The target was a putative quinol monooxygenase from Flavobacterium.

Target sequence: MITVTGTFTVKKNKIEEFQTGTLELQNASLNTDKGCIEYKFHQQQDAPENFFVYEIWDEMASLELHGASQHFNKFSKLLEGNLDKELDIRIYNTI

Starting nanobody (VHH), numbered sequentially along the chain: EVQLVESGGGVVQPGGSLRLSCAASGSILSRSFMAWYRQAPGKQRELVALITAGGITYSADSVKGRFTISRVNAKDTVYLQMNSLRPEDTALYYCYMIYTDDSSARFYWGQGTLVTVSS

Predicted starting complex, target first:
Amino acid sequence: MITVTGTFTVKKNKIEEFQTGTLELQNASLNTDKGCIEYKFHQQQDAPENFFVYEIWDEMASLELHGASQHFNKFSKLLEGNLDKELDIRIYNTI
Amino acid sequence: EVQLVESGGGVVQPGGSLRLSCAASGSILSRSFMAWYRQAPGKQRELVALITAGGITYSADSVKGRFTISRVNAKDTVYLQMNSLRPEDTALYYCYMIYTDDSSARFYWGQGTLVTVSS
């Protein structure tokens, strides 16, 4: 079982678009991706341009299939040109 | 049938650089998930870096800041730029690809290219 975290900062004029886009990705991942145990986006309370995602996958192969999915590609296109800070992704073995 | 061909491995001194290439025959890498894995003698295969179909990248903590994965769609090639190489980077490096279409996902491994870091 693996845990993934991601952080990113969007341009302030894009916050509402990313609120919608992150919920679409979250729902698609939970509903259609085999092995998706948890997928939850968060916004920083005092700086809503800062997003955090927390994911749990049953195995690495499930995460890799997610990275090949159309719904993830759609979200990736939303990220292009709209970030103030680079996306930071970390992968952990879940204890 | 898609084949993955790795190249660019070799022997380098500590602190040196190498660039690994993974060329795919018969497919379009621009729509594929790609990863580099490595396996040192007596160790488990471990993820080094990945690039998603949408272009998002990740590198393992042990290589972060030193290794960079990239894709050149016009050449159907994924690269692993390895800088500041250390003896513990010595391993057989494998290219891995997931290609999806409307109905299925297909999985491919390359044969591996050997990287040796020694003085």

Nothing was measured in the laboratory: every structure and outcome here was computed.

## Mutant 1

Of the starting nanobody and its L50F/Y58W/I98F/T100E mutant, the better predicted binder was the starting design, which remained the incumbent. In CDR2, F50 reached target I91, but W58 lacked the tyrosine's contact with target R90. In CDR3, F98 kept the isoleucine's partners on the target helix (E64, L65 and A68), while E100 gave up a hydrogen bond to the A68 backbone and lay against L65. Binder F33 and F107 also lost helix contacts. No single substitution could be blamed.

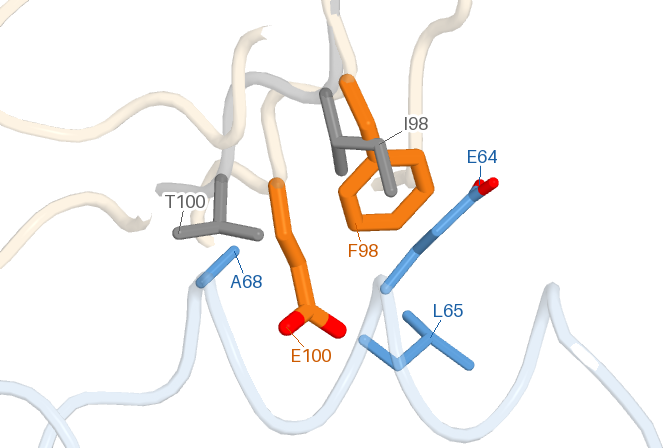
I98F and T100E beside target E64, L65 and A68, with old side chains gray, new ones orange and target residues blue. Here and below, any dashes link polar atoms that lie close in one sampled model; the text goes by what most predictions agree on, which may be fewer bonds.

## Mutant 2

A53P brought a large loss in predicted affinity, and the model could no longer place the nanobody with confidence. A53, in CDR2, had formed a backbone-to-backbone hydrogen bond with target G67. Proline has no amide hydrogen and restricts the backbone, so it may have disrupted that pairing in this version of the loop.

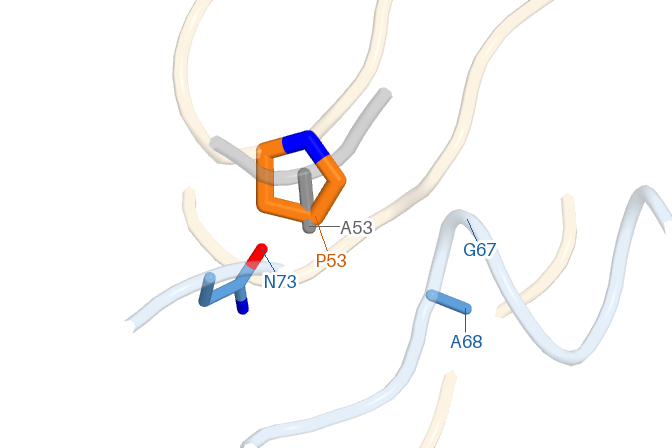
A53P laid onto the incumbent's pose, near target G67, A68 and N73.

## Mutant 3

Y96F/T100R was a probable impairment. F96 rested on target E64 as the tyrosine had. R100 exchanged the threonine's hydrogen bond to the target A68 backbone for one to the L65 backbone, packed against A68 and S69, and formed a salt bridge with target D33. These additions did not explain the decline, and the pair was dropped.

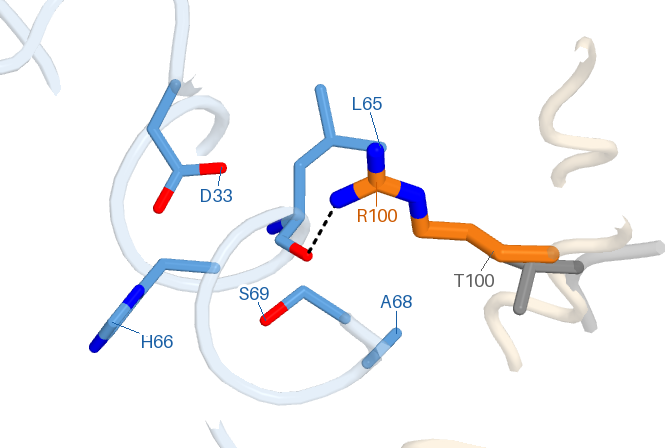
T100R among target D33, L65, H66, A68 and S69.

## Mutant 4

With I98K, the nanobody was expected to bind far less tightly, and no reliable pose emerged. I98 had lain against target E64, L65 and A68. Lysine might seem a natural partner for the glutamate, but here a positive charge evidently did not make up for the lost branched, nonpolar side chain.

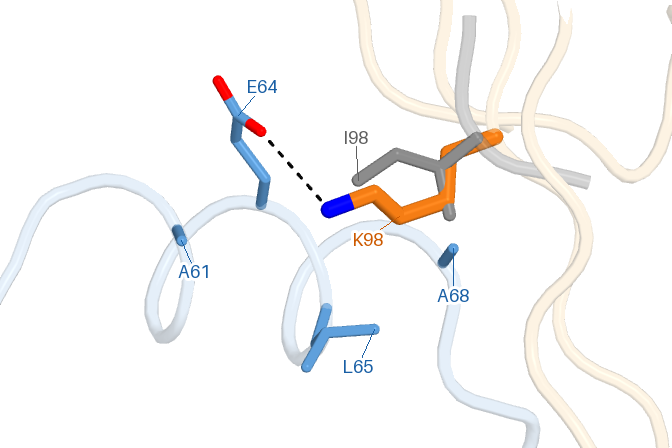
I98K near target A61, E64, L65 and A68.

## Mutant 5

Under A53I/I98N, predicted binding worsened sharply and the pose became uncertain. Isoleucine added bulk where the binder's backbone met target G67, while asparagine put a short polar group where I98 had covered target E64, L65 and A68. Either could have been responsible.

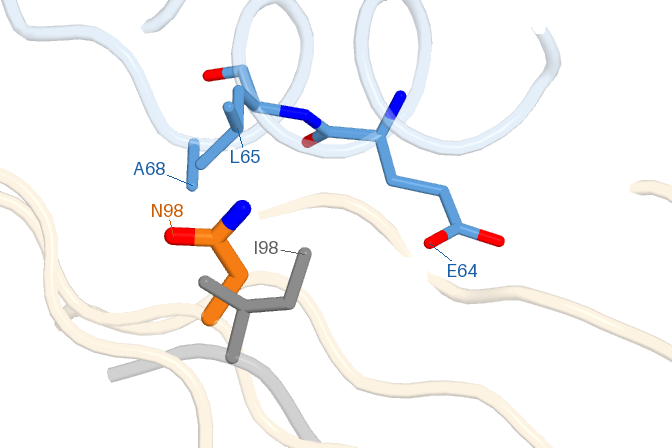
I98N beside target E64, L65 and A68.

## Mutant 6

After L50I, predicted binding improved, and this mutant became the incumbent. Leucine and isoleucine alike only grazed target M60 from this CDR2 position, and binder T52 lost its contact with target G67. The contacts offered no explanation, although a β-branched residue may have suited the nanobody's own strand.

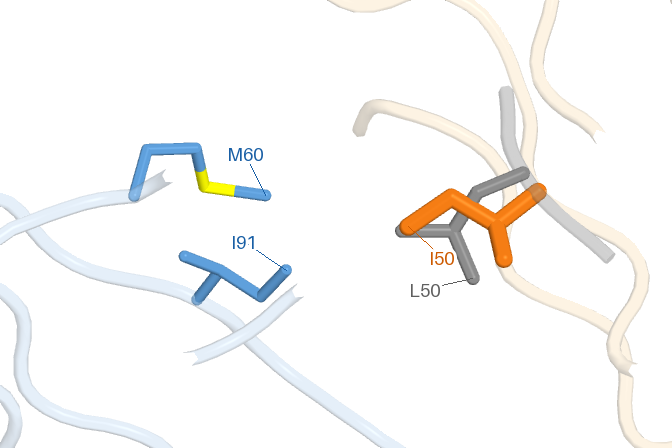
L50I with target M60 and I91.

## Mutant 7

Between the incumbent and F33L/A53P/T57R/R106D, the prediction favored the mutant, and all four substitutions were carried forward. L33, in CDR1, covered target E64, G67 and A68 as phenylalanine had. P53 settled on target A68, whereas R57 only brushed target I89 and D106 made no lasting contact. Binder T52 regained target G67, and binder D102 packed on target Q70 and hydrogen-bonded to its backbone, though T100 lost its bond to target A68.

Proline had fared badly in mutant 2, but by now A53 merely skimmed target N73, so there was apparently no bond to G67 left to lose. The accompanying substitutions may also have made room.

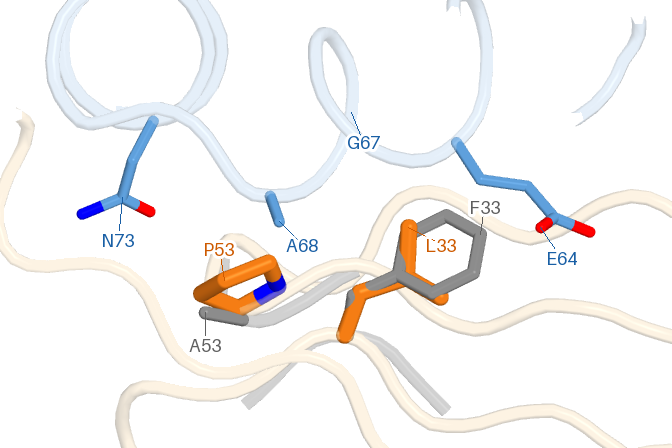
F33L and A53P near target E64, G67, A68 and N73.

## Mutant 8

T52E/Y58E caused a steep fall in computed affinity and left no dependable pose. In CDR2, T52 had packed on target G67 and F72, and Y58 on the target strand residues I89 and I91. Carboxylates are costly to strip of water, and these largely nonpolar surfaces probably offered little in return.

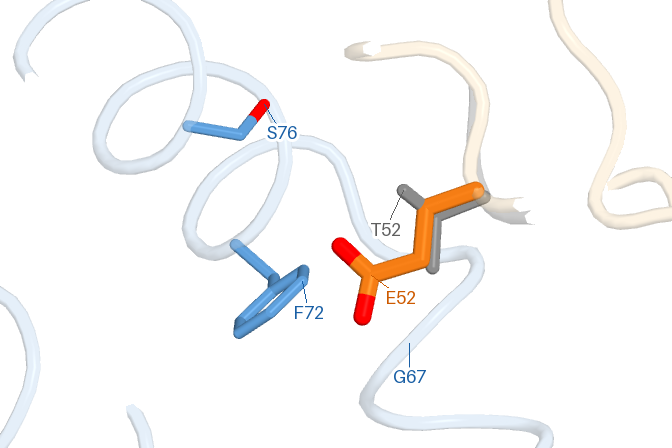
T52E superimposed on the incumbent's pose, near target G67, F72 and S76.

## Mutant 9

I56V was a probable wash, and the incumbent kept its isoleucine. The shorter valine still met target F72 and L87 from CDR2 but no longer reached S76. The hydrophobic contacts therefore seemed to matter more than the one with serine.

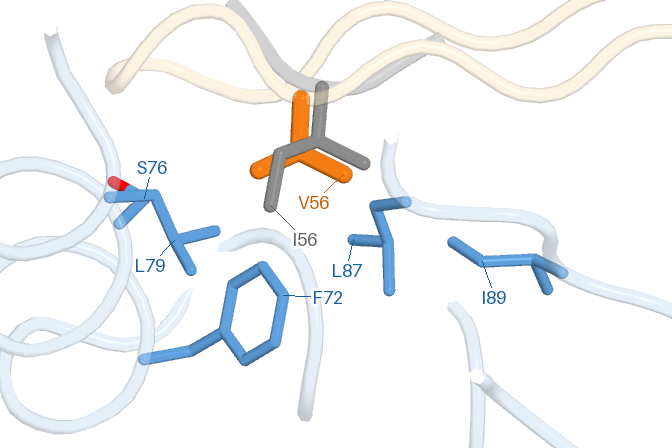
I56V among target F72, S76, L79, L87 and I89.

## Mutant 10

With P53N/I56M/Y58N/F107L, binding was expected to be much weaker, and the complex could not be modelled confidently. The replaced residues had all supplied packing against the target: P53 on A68, I56 on F72, S76 and L87, Y58 on I89 and I91, and F107 on L65. Polar asparagines were plausibly poor replacements, but their effects could not be separated from the others.

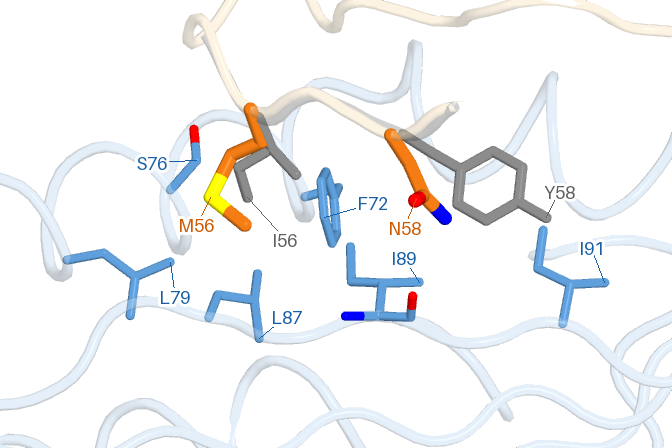
I56M and Y58N laid onto the incumbent's pose, with target F72, L87, I89 and I91.

## Mutant 11

P53D/R57T/Y58F/D101Q worsened predicted binding greatly. D53 left target A68 and only grazed N73, while F58 held target I91 but not I89. T57 and Q101 lost their predecessors' faint contacts with the target. Binder D102 also let go of target Q70, and a restored hydrogen bond from T100 to the target A68 backbone apparently did not compensate.

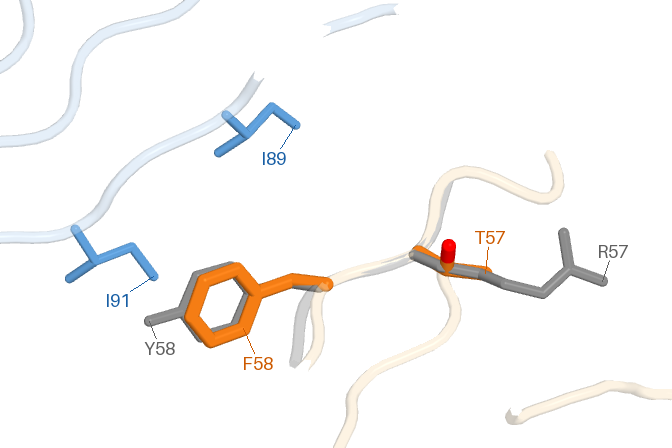
Y58F and R57T near target I89 and I91.

## Mutant 12

Binding after Y96H/I98R was predicted to improve, making this the new incumbent. Y96 had scarcely reached target E64, whereas H96 hydrogen-bonded to it. I98 had rested on target E64 and A68, while R98 stretched along A61, E64 and L65 and formed a salt bridge with E64. The gain came although binder D102 and F107 lost their contacts with target Q70 and L65, respectively.

Arginine's reach and flat guanidinium group may have allowed a fit unavailable to the lysine of mutant 4. The background differed, however, and H96 could share the credit.

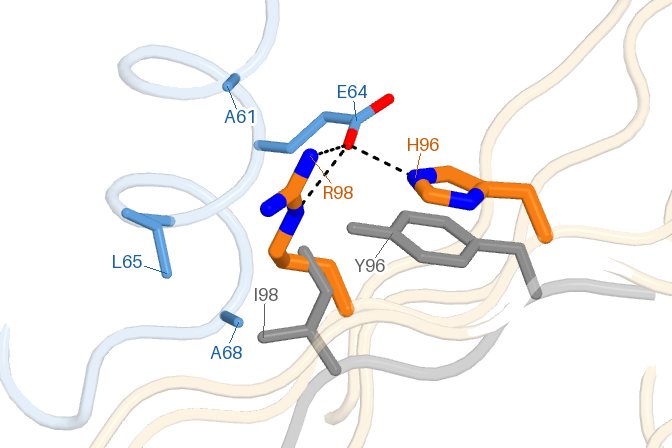
I98R and Y96H beside target A61, E64, L65 and A68.

## Mutant 13

Of the incumbent and T52R, the incumbent was by far the better predicted binder, and the mutant had no convincing pose. Threonine had fitted against target G67 and F72. Together with the glutamate of mutant 8, this suggested a site too snug and nonpolar for a long side chain of either charge.

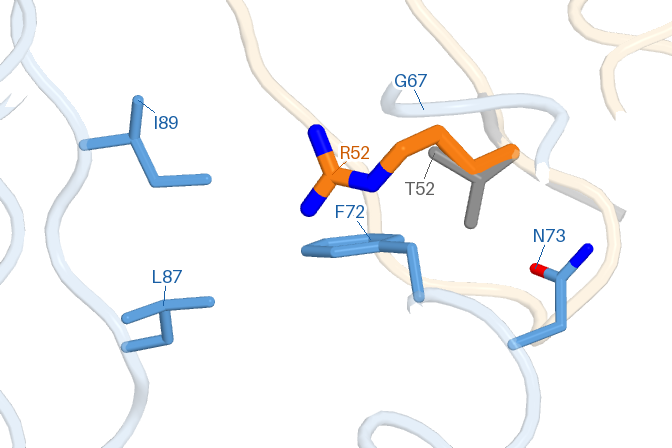
T52R overlaid on the incumbent's pose, near target G67, F72, N73, L87 and I89.

## Mutant 14

G54H lowered the computed affinity. The glycine backbone in CDR2 had hydrogen-bonded to target N73. Histidine lost that bond and instead leaned on target S76 and K77, while binder Y58 picked up target R90. Adding a side chain may have shifted a turn that depended on glycine's conformational freedom.

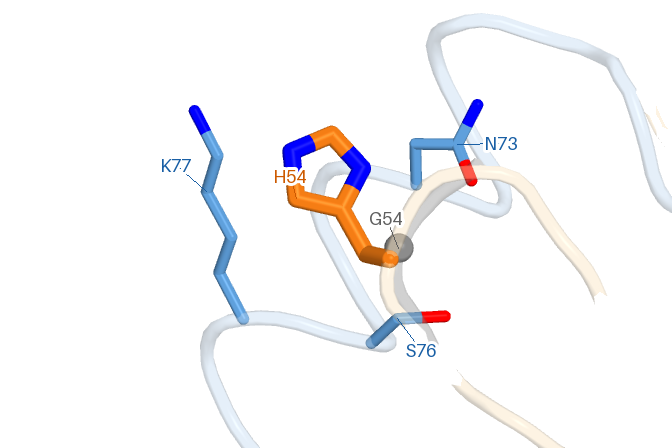
G54H beside target N73, S76 and K77.

## Mutant 15

G54N/R57H/Y58F/R98K was a probable severe impairment, with no trustworthy pose. R57 had no lasting target contact, but the other substitutions altered G54 at target N73, Y58 on target I89 and I91, and R98 at target E64. Keeping an aromatic ring at 58 and a positive charge at 98 was not enough in this combination.

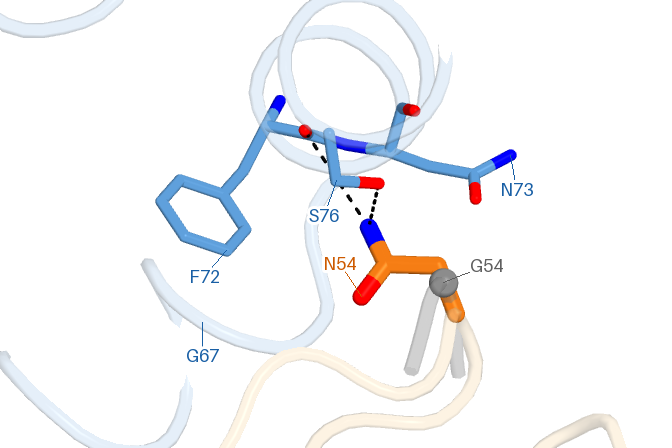
G54N near target G67, F72, N73 and S76.

## Mutant 16

With L33Q, the nanobody was expected to bind far more weakly, and its placement became unreliable. Leucine, like phenylalanine before it, had covered target E64, G67 and A68. Glycine and alanine leave a flat, nonpolar patch on a helix, where a buried glutamine amide would probably lack hydrogen-bond partners.

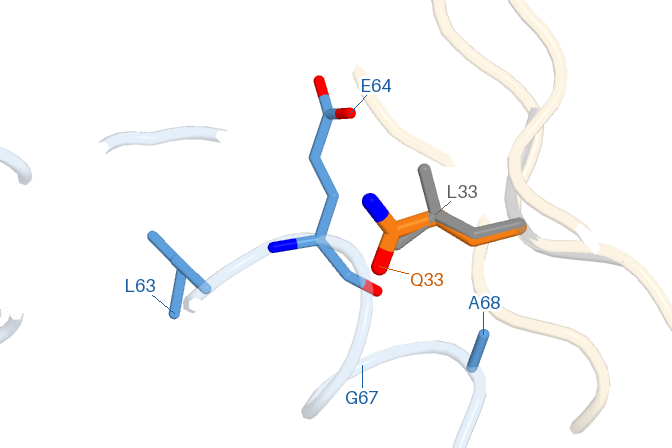
L33Q laid onto the incumbent's pose, with target L63, E64, G67 and A68.

## Mutant 17

Under G54K/Y58L/R98L/T100S, predicted binding worsened. K54 packed on target N73, S76 and K77 without the glycine's hydrogen bond, and L58 retained target I89 and I91. L98 covered target E64, L65 and A68 but could form no salt bridge, while S100 and binder L33 loosened from A68. Binder K64 gained a hydrogen bond to the target I89 backbone, and F107 met target A61 and L65. The lost polar interactions may have outweighed these additions.

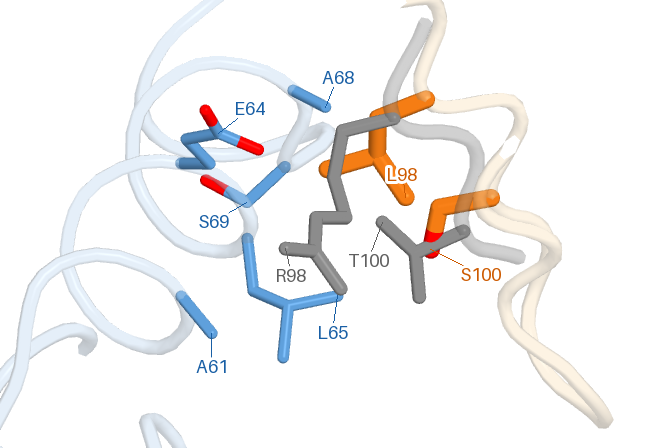
R98L and T100S near target A61, E64, L65, A68 and S69.

## Mutant 18

After Y58A/R98I/S104G/A105S, predicted binding was reduced. A58 reached target I89 but not I91, and I98 touched only target E64, without a salt bridge. Binder positions 104 and 105 stayed at or beyond the interface's edge. T100 lost target A68, although binder Y37, K64 and F107 gained contacts with target E64, I89 and L65, respectively. The shortened side chains at 58 and 98 were the likeliest causes.

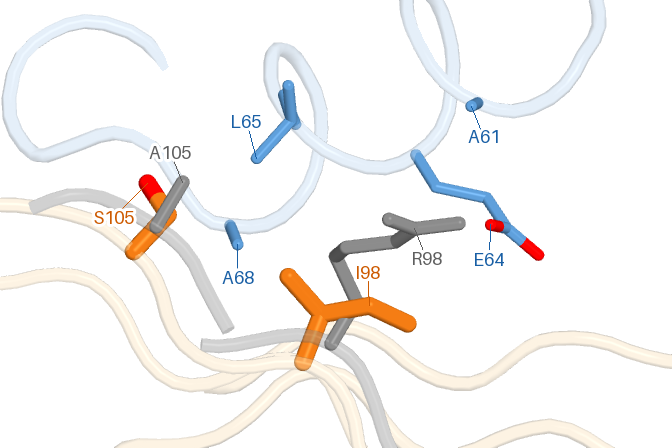
R98I and A105S near target A61, E64, L65 and A68.

## Mutant 19

Between the incumbent and R98E, the prediction strongly favored the incumbent, and no credible pose was found for the mutant. Arginine had packed along target A61, E64 and L65 and paired with the E64 carboxylate. Glutamate presumably turned that attraction into repulsion.

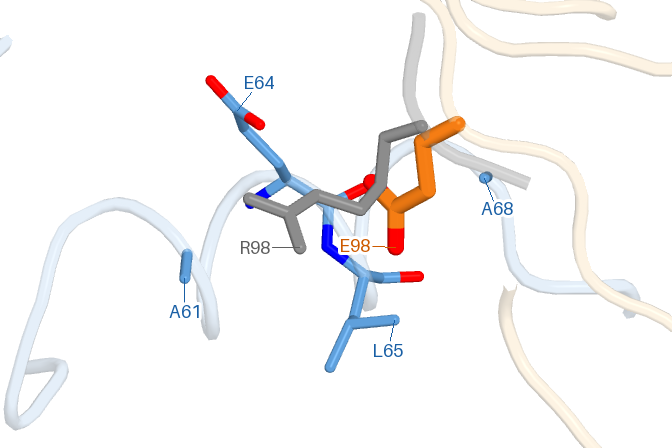
R98E beside target A61, E64, L65 and A68.

## What the predictions favored

The best design was mutant 12, which carried F33L/L50I/A53P/T57R/Y96H/I98R/R106D. It had a confidently modelled interface and was predicted to bind far better than the starting nanobody.

Final sequence: EVQLVESGGGVVQPGGSLRLSCAASGSILSRSLMAWYRQAPGKQRELVAIITPGGIRYSADSVKGRFTISRVNAKDTVYLQMNSLRPEDTALYYCHMRYTDDSSADFYWGQGTLVTVSS

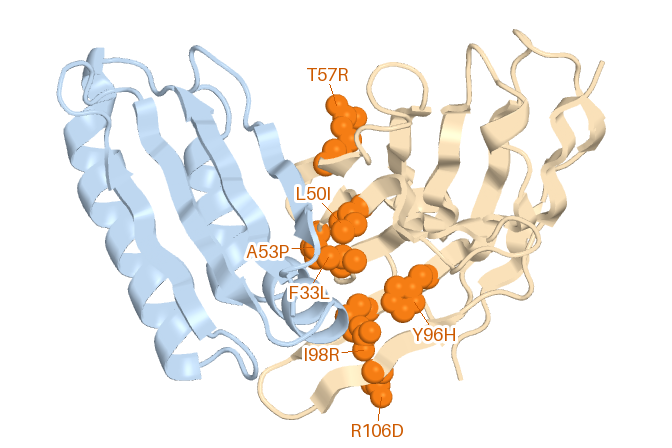
The final complex, with the target pale blue, the binder pale orange and side chains that differ from the start as orange spheres.

The predictions favored a binder that surrounded target E64 with polar partners: hydrogen bonds from framework Y37 and from H96, and a salt bridge from R98. Lysine did not serve as arginine did, and charge reversal was strongly disfavored. The neighboring helix surface suited largely nonpolar cover, with L33 over target G67 and A68, P53 and T100 on A68, and framework L47 on M60. Isoleucine was preferred to leucine at binder position 50, for no evident reason at the interface, and proline at 53 was accommodated only alongside other substitutions.

Along CDR2, the favored pattern was a small, uncharged T52 against target G67 and F72, glycine at 54 for the backbone bond to N73, isoleucine or valine at 56 against F72 and L87, and tyrosine at 58 across I89 and I91. Every replacement of Y58 came in a mutant predicted to bind worse, though none was tested alone. The features to avoid were a polar side chain at 33, long charged ones at 52, any side chain at 54, and an acid facing target E64.